The target surface covered by this antibody Fv is a stretch of β-strand rich in phenylalanine and leucine, together with nearby loops and the edge of a helix. The target is an HNH endonuclease, or possibly one domain of it.

Target sequence: MTALTFFDTISCIEIKEIQMEKYNVKLMNNEKGYLNSFKNELGEKFLFLGFKEERNNFKSEFTKEEIKAIDERYLEFIEEI

Starting Fv: VH: QVQLVQSGAEVKKPGSSVKVSCKASGGSISNLIISWVRQAPGQGLEWMGWIKQSKGKTNYAQKFQGRVIITADESSNTAYMELNSLKSEDTAVYYCAKLGVERSKAWDIVIGAYFDIWGQGTMVTVSS VL: DIVLTQTPLSLPVSLGDQASISCRSSQSLLNYLGNSFLHWYLQKPGQSPKLLIYKASDRFSGVPDRFSGSGSGTDFTLKISRVEAEDLGVYFCSQQDFYGISTFGAGTKLELK

The two are predicted to dock like this:
Amino acid sequence: MTALTFFDTISCIEIKEIQMEKYNVKLMNNEKGYLNSFKNELGEKFLFLGFKEERNNFKSEFTKEEIKAIDERYLEFIEEI
Amino acid sequence: QVQLVQSGAEVKKPGSSVKVSCKASGGSISNLIISWVRQAPGQGLEWMGWIKQSKGKTNYAQKFQGRVIITADESSNTAYMELNSLKSEDTAVYYCAKLGVERSKAWDIVIGAYFDIWGQGTMVTVSS
Amino acid sequence: DIVLTQTPLSLPVSLGDQASISCRSSQSLLNYLGNSFLHWYLQKPGQSPKLLIYKASDRFSGVPDRFSGSGSGTDFTLKISRVEAEDLGVYFCSQQDFYGISTFGAGTKLELK
């Protein structure tokens, strides 16, 4: 195995490792039933139900790690993006 | 517990300025979120703005932007609200109030924010 | 901006009556736990406002249990099971947004007939 082939393999692995899979969390059966978060200028964090699509600096896509930290029961309501 | 004590009543002429003080006890003013709310005679409550000095942040209602300056002085443990270019419509009782913020353990999420402590109010009368 | 509409604006009562005050929000006030960011304040004559109910239904410290709040999302009610003289004054509903901007309902004056 050449040095170039080795670095190519490592680069692919590193790209995969930094691309964390993200999910929507659907808690109510309507268009505004998705978990959203917002962090204001004071660093205060808010969670609320809103749209599936991210808008107004609202975060609606979460990793499983983030979802578990909020409430592990929400892992039952994830949807693939 | 935190208490807020305001300066005394003031009588002002149109076009002048007023600076109302709000002294805290039982907590550091710089770590509190202090809001100013006014009430014209016989009228409802009107939010003017807030300060959190430890973060260097203020926020003003659009109606008062350019006329209001909210500050705080850690050494005297006192917040101030200065309203410039006074008009007769600015005759009101001015309150300072502490915004209490309730947070969850998980992810430190705000789960409630409400005015839990109010100052006694300062009457400002603007008349020619 | 979020608008809070209170009804009625004036509520004449006799002591011992039940009183009911409504507040409607132009936008949902629900948080992710199903609680609502709606609060009630009482301003007695000649006094500053005091927190009465927070998060729609939680009584603040020292508030008698004859006060109860209910509702969720956009429609909220404050009830007083048996009005006492110390309950007279103006009741305001209020909310805080994510930026700390507060809005208040116009107020409901609870007064003797």

All structures and binding effects here are computed rather than measured. HC and LC mark residues of the antibody's heavy and light chains, numbered sequentially along each, and residues without a prefix belong to the target. Each mutant is made from the baseline, the best design so far, and compared with it.

At the outset, CDR-H3 and CDR-L1 hydrogen-bond to the target's backbone at Lys45 and Leu47. CDR-H2 surrounds Leu42, while CDR-L3 rests on a phenylalanine cluster.

Can you tell whether the HC V101I mutant loses or gains affinity relative to the baseline?

Result: Neither gain nor loss is predicted. This CDR-H3 position only grazes Glu44 with either valine or isoleucine, so the extra carbon seems to find nothing useful. Valine stays.

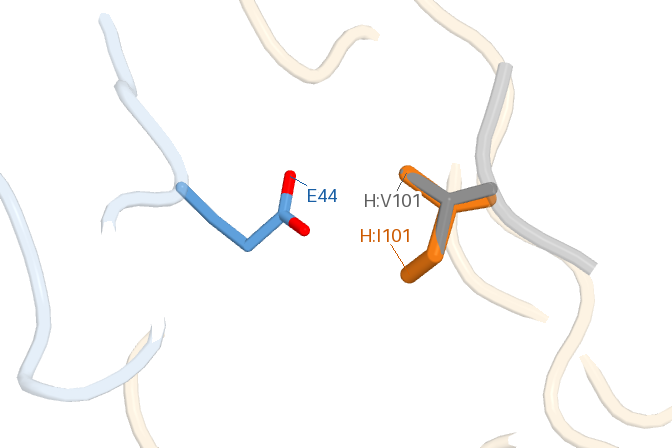
HC V101I beside Glu44, with the old side chain gray, the new one orange and the target's residues blue. Each close-up shows one of several predicted models, with close polar atoms joined by dashes; the description keeps to bonds found in a majority of the models.

Does the HC K55F, HC D108W mutant outperform the baseline at binding?

Result: No, it is predicted to underperform. HC Lys55 in CDR-H2 lies against Leu42, and HC Asp108 in CDR-H3 brushes Lys45. With bulky aromatics replacing both charges, no reliable binding pose emerges, so neither substitution can be singled out. Both are dropped.

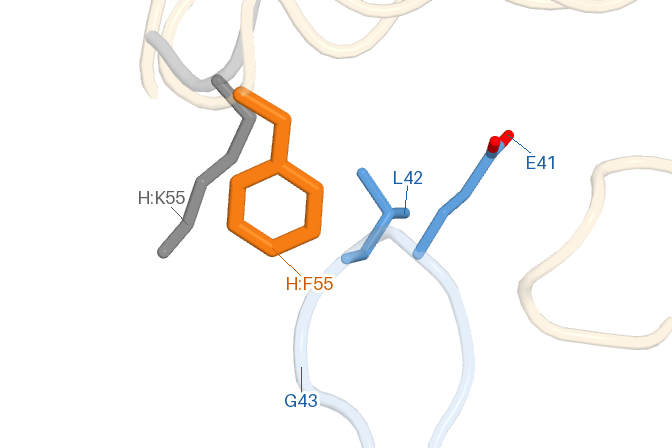
HC K55F near Glu41, Leu42 and Gly43, with the mutant laid onto the earlier design's pose.

Is the HC F115L, LC F98M mutant an improvement over the baseline?

Result: Yes, a predicted improvement, and both substitutions carry forward. LC Met98 in CDR-L3 keeps the phenylalanine's contacts with Phe38, Phe46, Phe48 and Phe58, and its backbone hydrogen bond to Asn40. Flexible methionine may settle more easily among these rings. HC position 115 in CDR-H3 makes no lasting target contact with either residue, though it could act indirectly.

Elsewhere, HC Ile33 gains Leu42, and HC Trp107 trades Leu47 for Glu66 and Ala69. The credit cannot be divided between the substitutions.

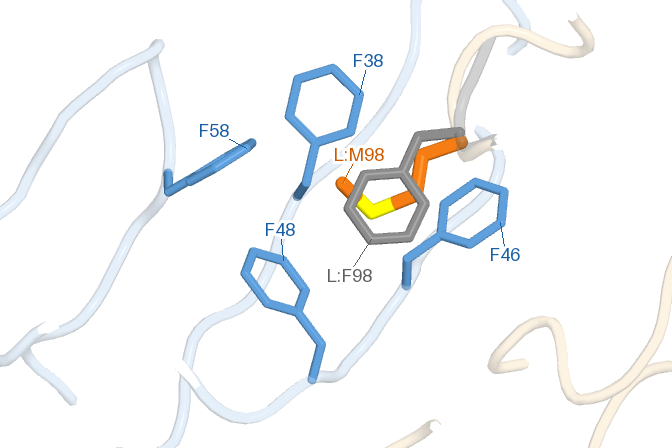
LC F98M among Phe38, Phe46, Phe48 and Phe58.

Does the HC R103H, HC V110I mutant lose or gain affinity?

Result: It is predicted to lose heavily, and is discarded. In CDR-H3, HC Arg103 forms a salt bridge with Glu44, while HC Val110 contacts Glu44 and Phe46 and pairs backbone to backbone with Lys45. The mutant cannot be placed with confidence. Shorter, mostly neutral histidine may forfeit the salt bridge, and isoleucine may crowd the backbone pairing.

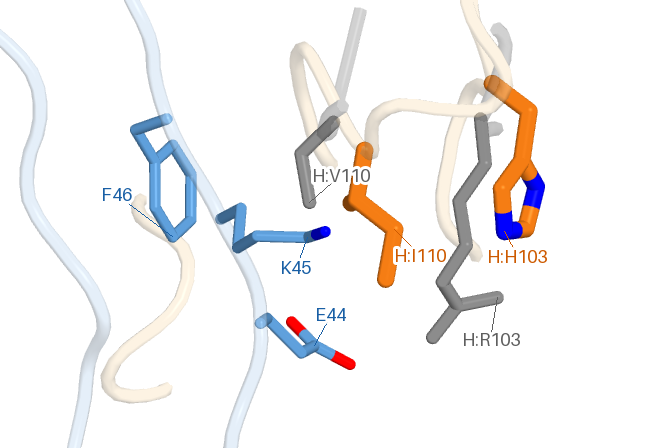
HC V110I and HC R103H near Glu44, Lys45 and Phe46, with the mutant laid onto the earlier design's pose.

Does the HC I109E, LC M98A mutant bind better than the baseline?

Result: No, it underperforms badly in the model, with no dependable pose. HC Ile109 in CDR-H3 lies across Lys45, Phe46 and Leu47, and LC Met98 fills the phenylalanine cluster. Glutamate would put charge on a largely nonpolar surface, and alanine would leave a gap. Either could be responsible, and neither is kept.

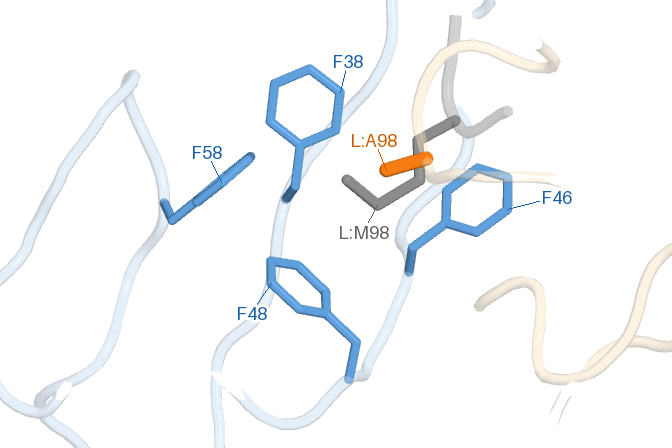
LC M98A with Phe38, Phe46, Phe48 and Phe58.

Is the LC Y32L, LC L33F mutant an improvement for binding the target?

Result: Yes, the prediction improves, making this the baseline. In CDR-L1, LC Tyr32 contacts Leu47 and hydrogen-bonds to its backbone. Leucine gives up that bond but spreads over Leu47, Phe48 and Leu49. Next door, LC Phe33 reaches Leu47, where the old leucine had no stable contact.

Together they plausibly cover the hydrophobic strand better, even though HC Lys55 and HC Lys57 leave Leu42 and HC Trp107 leaves Glu66.

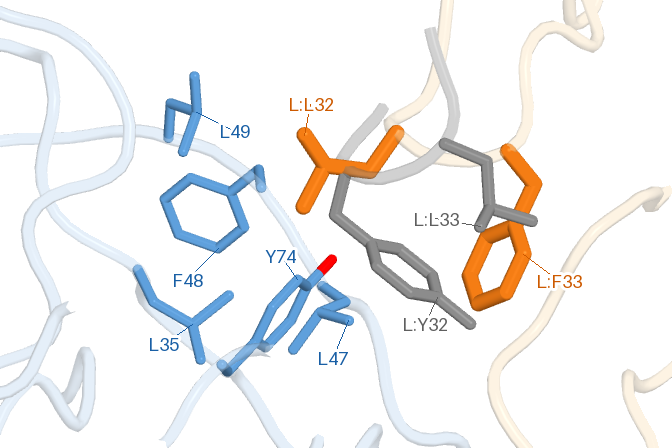
LC Y32L and LC L33F near Leu35, Leu47, Phe48, Leu49 and Tyr74.

Would you expect the HC R103K, LC L32R mutant to lose or gain affinity?

Result: A large loss is predicted, so the baseline stands. HC Lys103 keeps the positive charge but only skims Glu44, losing the salt bridge. LC Arg32 abandons Leu47 and Phe48, lying against Leu35, Leu49 and Tyr74 and hydrogen-bonding to that tyrosine. The new bond apparently cannot repay the lost salt bridge and nonpolar cover, whose separate costs are unknown.

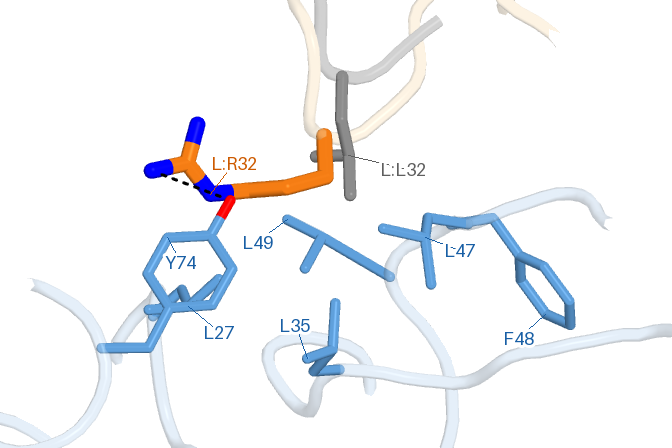
LC L32R amid Leu27, Leu35, Leu47, Phe48, Leu49 and Tyr74.

Does the LC D58N mutant outperform the baseline?

Result: No, they are predicted to perform alike. Neither residue at this CDR-L2 position holds a target contact, which probably explains why removing the charge matters little. Aspartate remains.

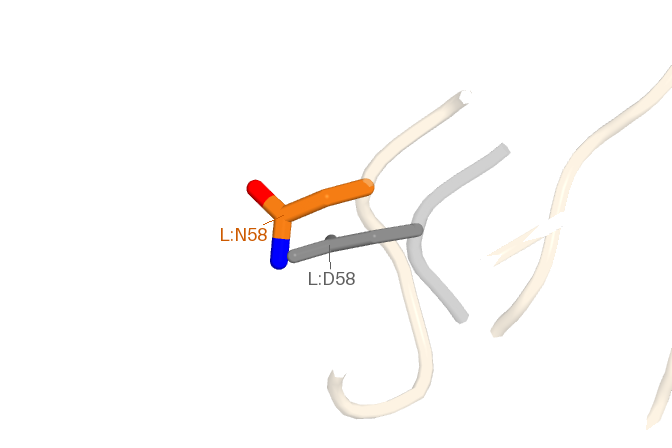
LC D58N, with no target residue close enough to be drawn.

Is the HC K57R, HC T58S mutant an improvement over the baseline?

Result: No, computed binding is on par, and the pair is not adopted. In CDR-H2, HC Arg57 rests against Glu41 just as the lysine does, and HC Ser58 grazes it like the threonine. HC Lys55 regains Leu42, but these conservative swaps otherwise leave the contacts much the same.

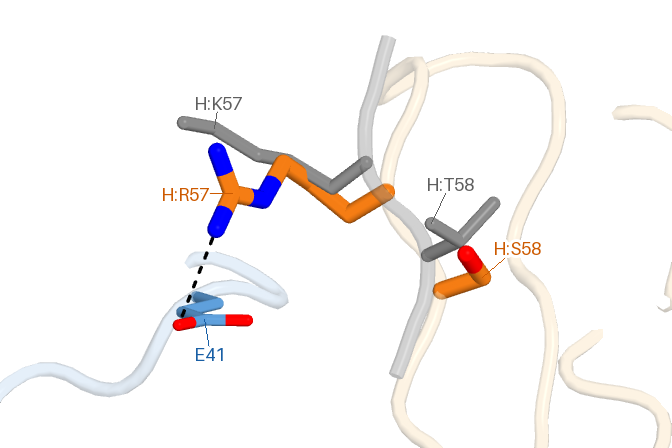
HC K57R and HC T58S beside Glu41.

Does the HC W107F, LC M98N mutant lose or gain affinity?

Result: It loses a great deal of predicted affinity and is set aside. HC Trp107 in CDR-H3 contacts Ser37, Lys45 and Ile70, with a backbone hydrogen bond to Lys45. Phenylalanine is smaller and lacks the ring NH, while polar asparagine seems ill suited to the aromatic cluster around LC Met98. With no trustworthy pose, the blame remains unassigned.

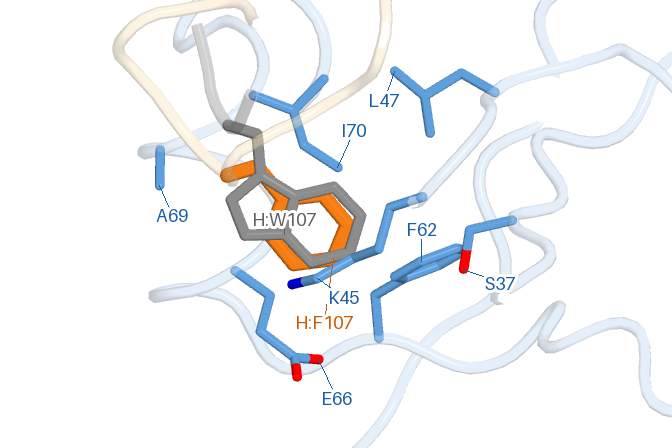
HC W107F near Ser37, Lys45, Leu47, Phe62, Glu66, Ala69 and Ile70.

Does the HC V110I, LC D97V mutant bind better than the baseline?

Result: No, it falls far behind in the prediction, lacks a convincing pose and is dropped. LC Asp97 in CDR-L3 only brushes Phe46, whereas HC Val110 sits tight against the strand at Lys45. HC V110I has now appeared in two steep losses, suggesting little spare room there, although it is not tested alone.

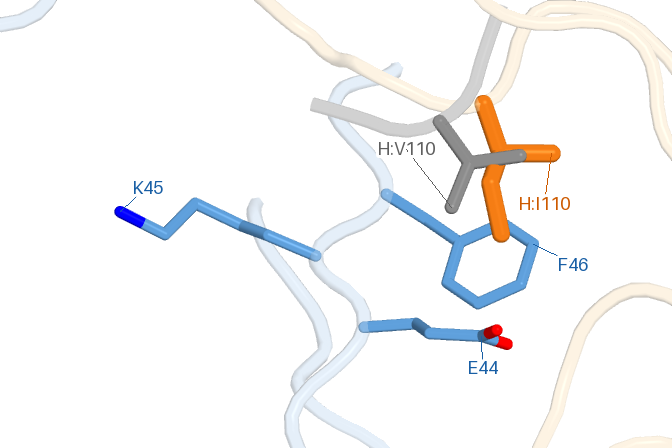
HC V110I beside Glu44, Lys45 and Phe46.

Is the LC Y99N mutant an improvement for binding the target?

Result: No, it is on par in the model, so tyrosine stays. LC Tyr99 in CDR-L3 leans on Phe38, while asparagine merely skims Phe38 and Asn40. HC Lys55 and HC Lys57 return to Leu42. The ring appears dispensable, or those contacts make up for it.

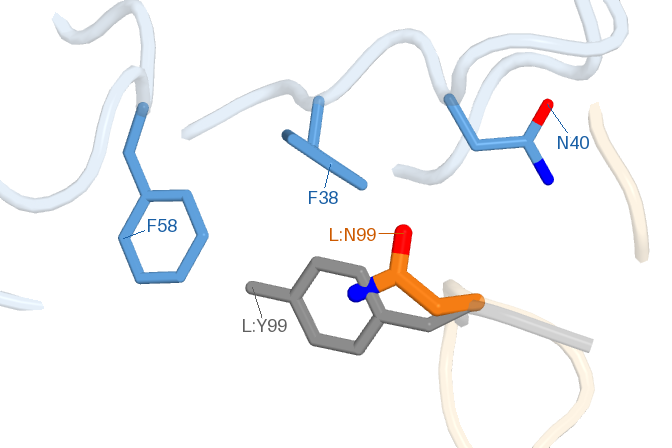
LC Y99N near Phe38, Asn40 and Phe58.

Can you tell whether the HC W107H mutant loses or gains affinity?

Result: Neither is predicted, and tryptophan is retained. Histidine gives up Ser37 and Lys45 but keeps Ile70 and hydrogen-bonds to the backbone of Ala69 and Ile70 in the helix. HC Val110 loses Glu44, while HC Trp50 gains Glu41 and HC Lys55 and HC Lys57 regain Leu42. A smaller ring seems workable here when it can form hydrogen bonds.

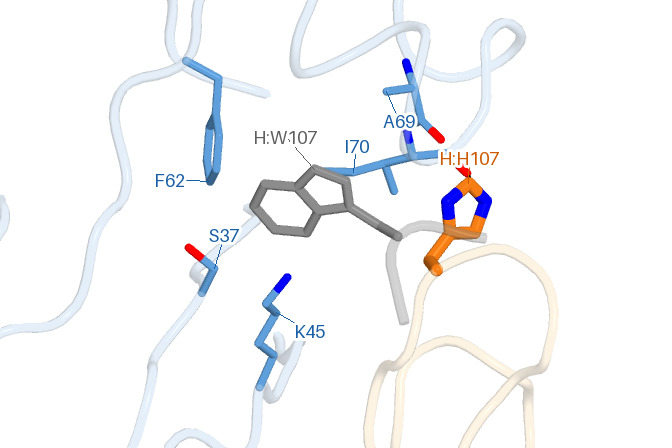
HC W107H with Ser37, Lys45, Phe62, Ala69 and Ile70.

Does the LC G100F mutant outperform the baseline at binding?

Result: Yes, it is predicted to outperform, and becomes the baseline. LC Gly100 in CDR-L3 has no side chain and no lasting target contact. Phenylalanine reaches Leu42, Glu44 and Phe46, probably filling vacant space between the target's loop and strand. HC Trp50 also gains Glu41, and HC Lys55 and HC Lys57 regain Leu42. Those shifts also occur without benefit in HC W107H, pointing to the new ring as the source of the gain.

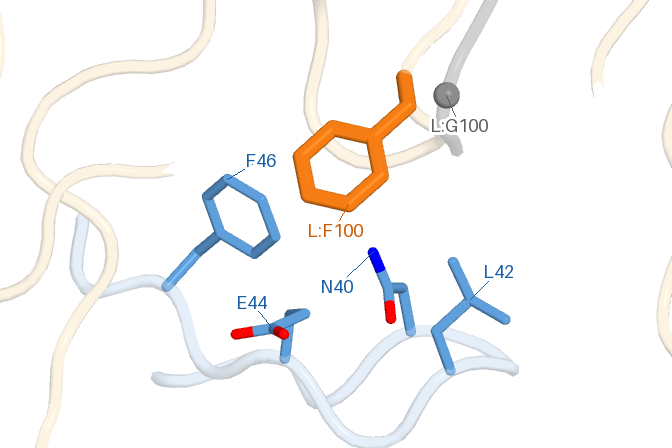
LC G100F among Asn40, Leu42, Glu44 and Phe46.

Is the LC S102T mutant an improvement over the baseline?

Result: No, predicted binding is on par, and serine stays. Neither residue at this CDR-L3 position engages the target steadily, so the added methyl seems to contribute little.

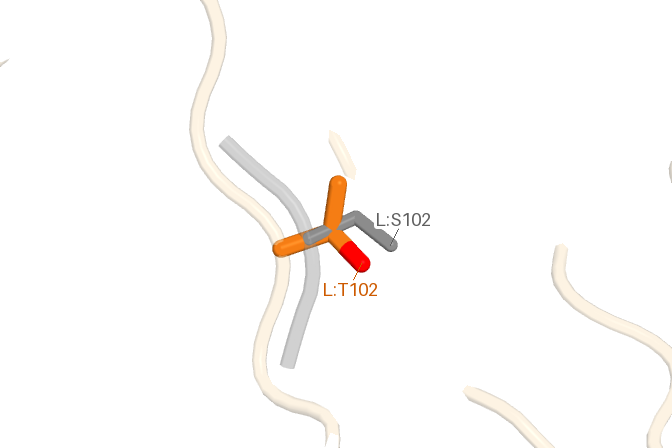
LC S102T, with no target residue near enough to be shown.

The best design overall carries HC F115L with LC Y32L, L33F, F98M and G100F. It is predicted to bind far better than the starting Fv, with a confidently modelled interface.

Final Fv: VH: QVQLVQSGAEVKKPGSSVKVSCKASGGSISNLIISWVRQAPGQGLEWMGWIKQSKGKTNYAQKFQGRVIITADESSNTAYMELNSLKSEDTAVYYCAKLGVERSKAWDIVIGAYLDIWGQGTMVTVSS VL: DIVLTQTPLSLPVSLGDQASISCRSSQSLLNLFGNSFLHWYLQKPGQSPKLLIYKASDRFSGVPDRFSGSGSGTDFTLKISRVEAEDLGVYFCSQQDMYFISTFGAGTKLELK

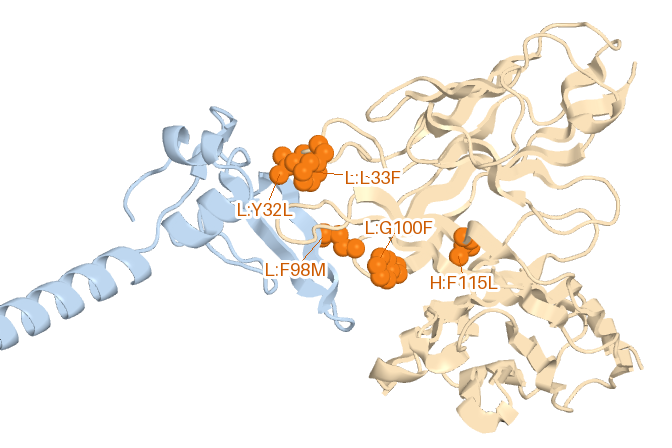
The whole final complex, with the target pale blue, the binder pale orange and side chains that differ from the start as orange spheres.

For this target, the predictions favor nonpolar cover along the strand and its neighboring loops. That means methionine at LC 98 among the phenylalanines, phenylalanine at LC 100 between Leu42 and Phe46, and leucine with phenylalanine at LC 32 and 33 over Leu47 to Leu49. They also favor keeping HC Arg103 for the salt bridge to Glu44, HC Ile109 and HC Val110 along the strand, and CDR-H2 around Leu42. HC 107 suits a ring capable of hydrogen bonding, either tryptophan or histidine.

The predictions discourage charge at LC 32 or HC 109, small or polar residues at LC 98, replacing HC Arg103, enlarging HC Val110, and aromatics at both HC 55 and 108. These cautions all come from paired substitutions, so each is provisional. Conservative swaps at the fringe of the interface make little predicted difference.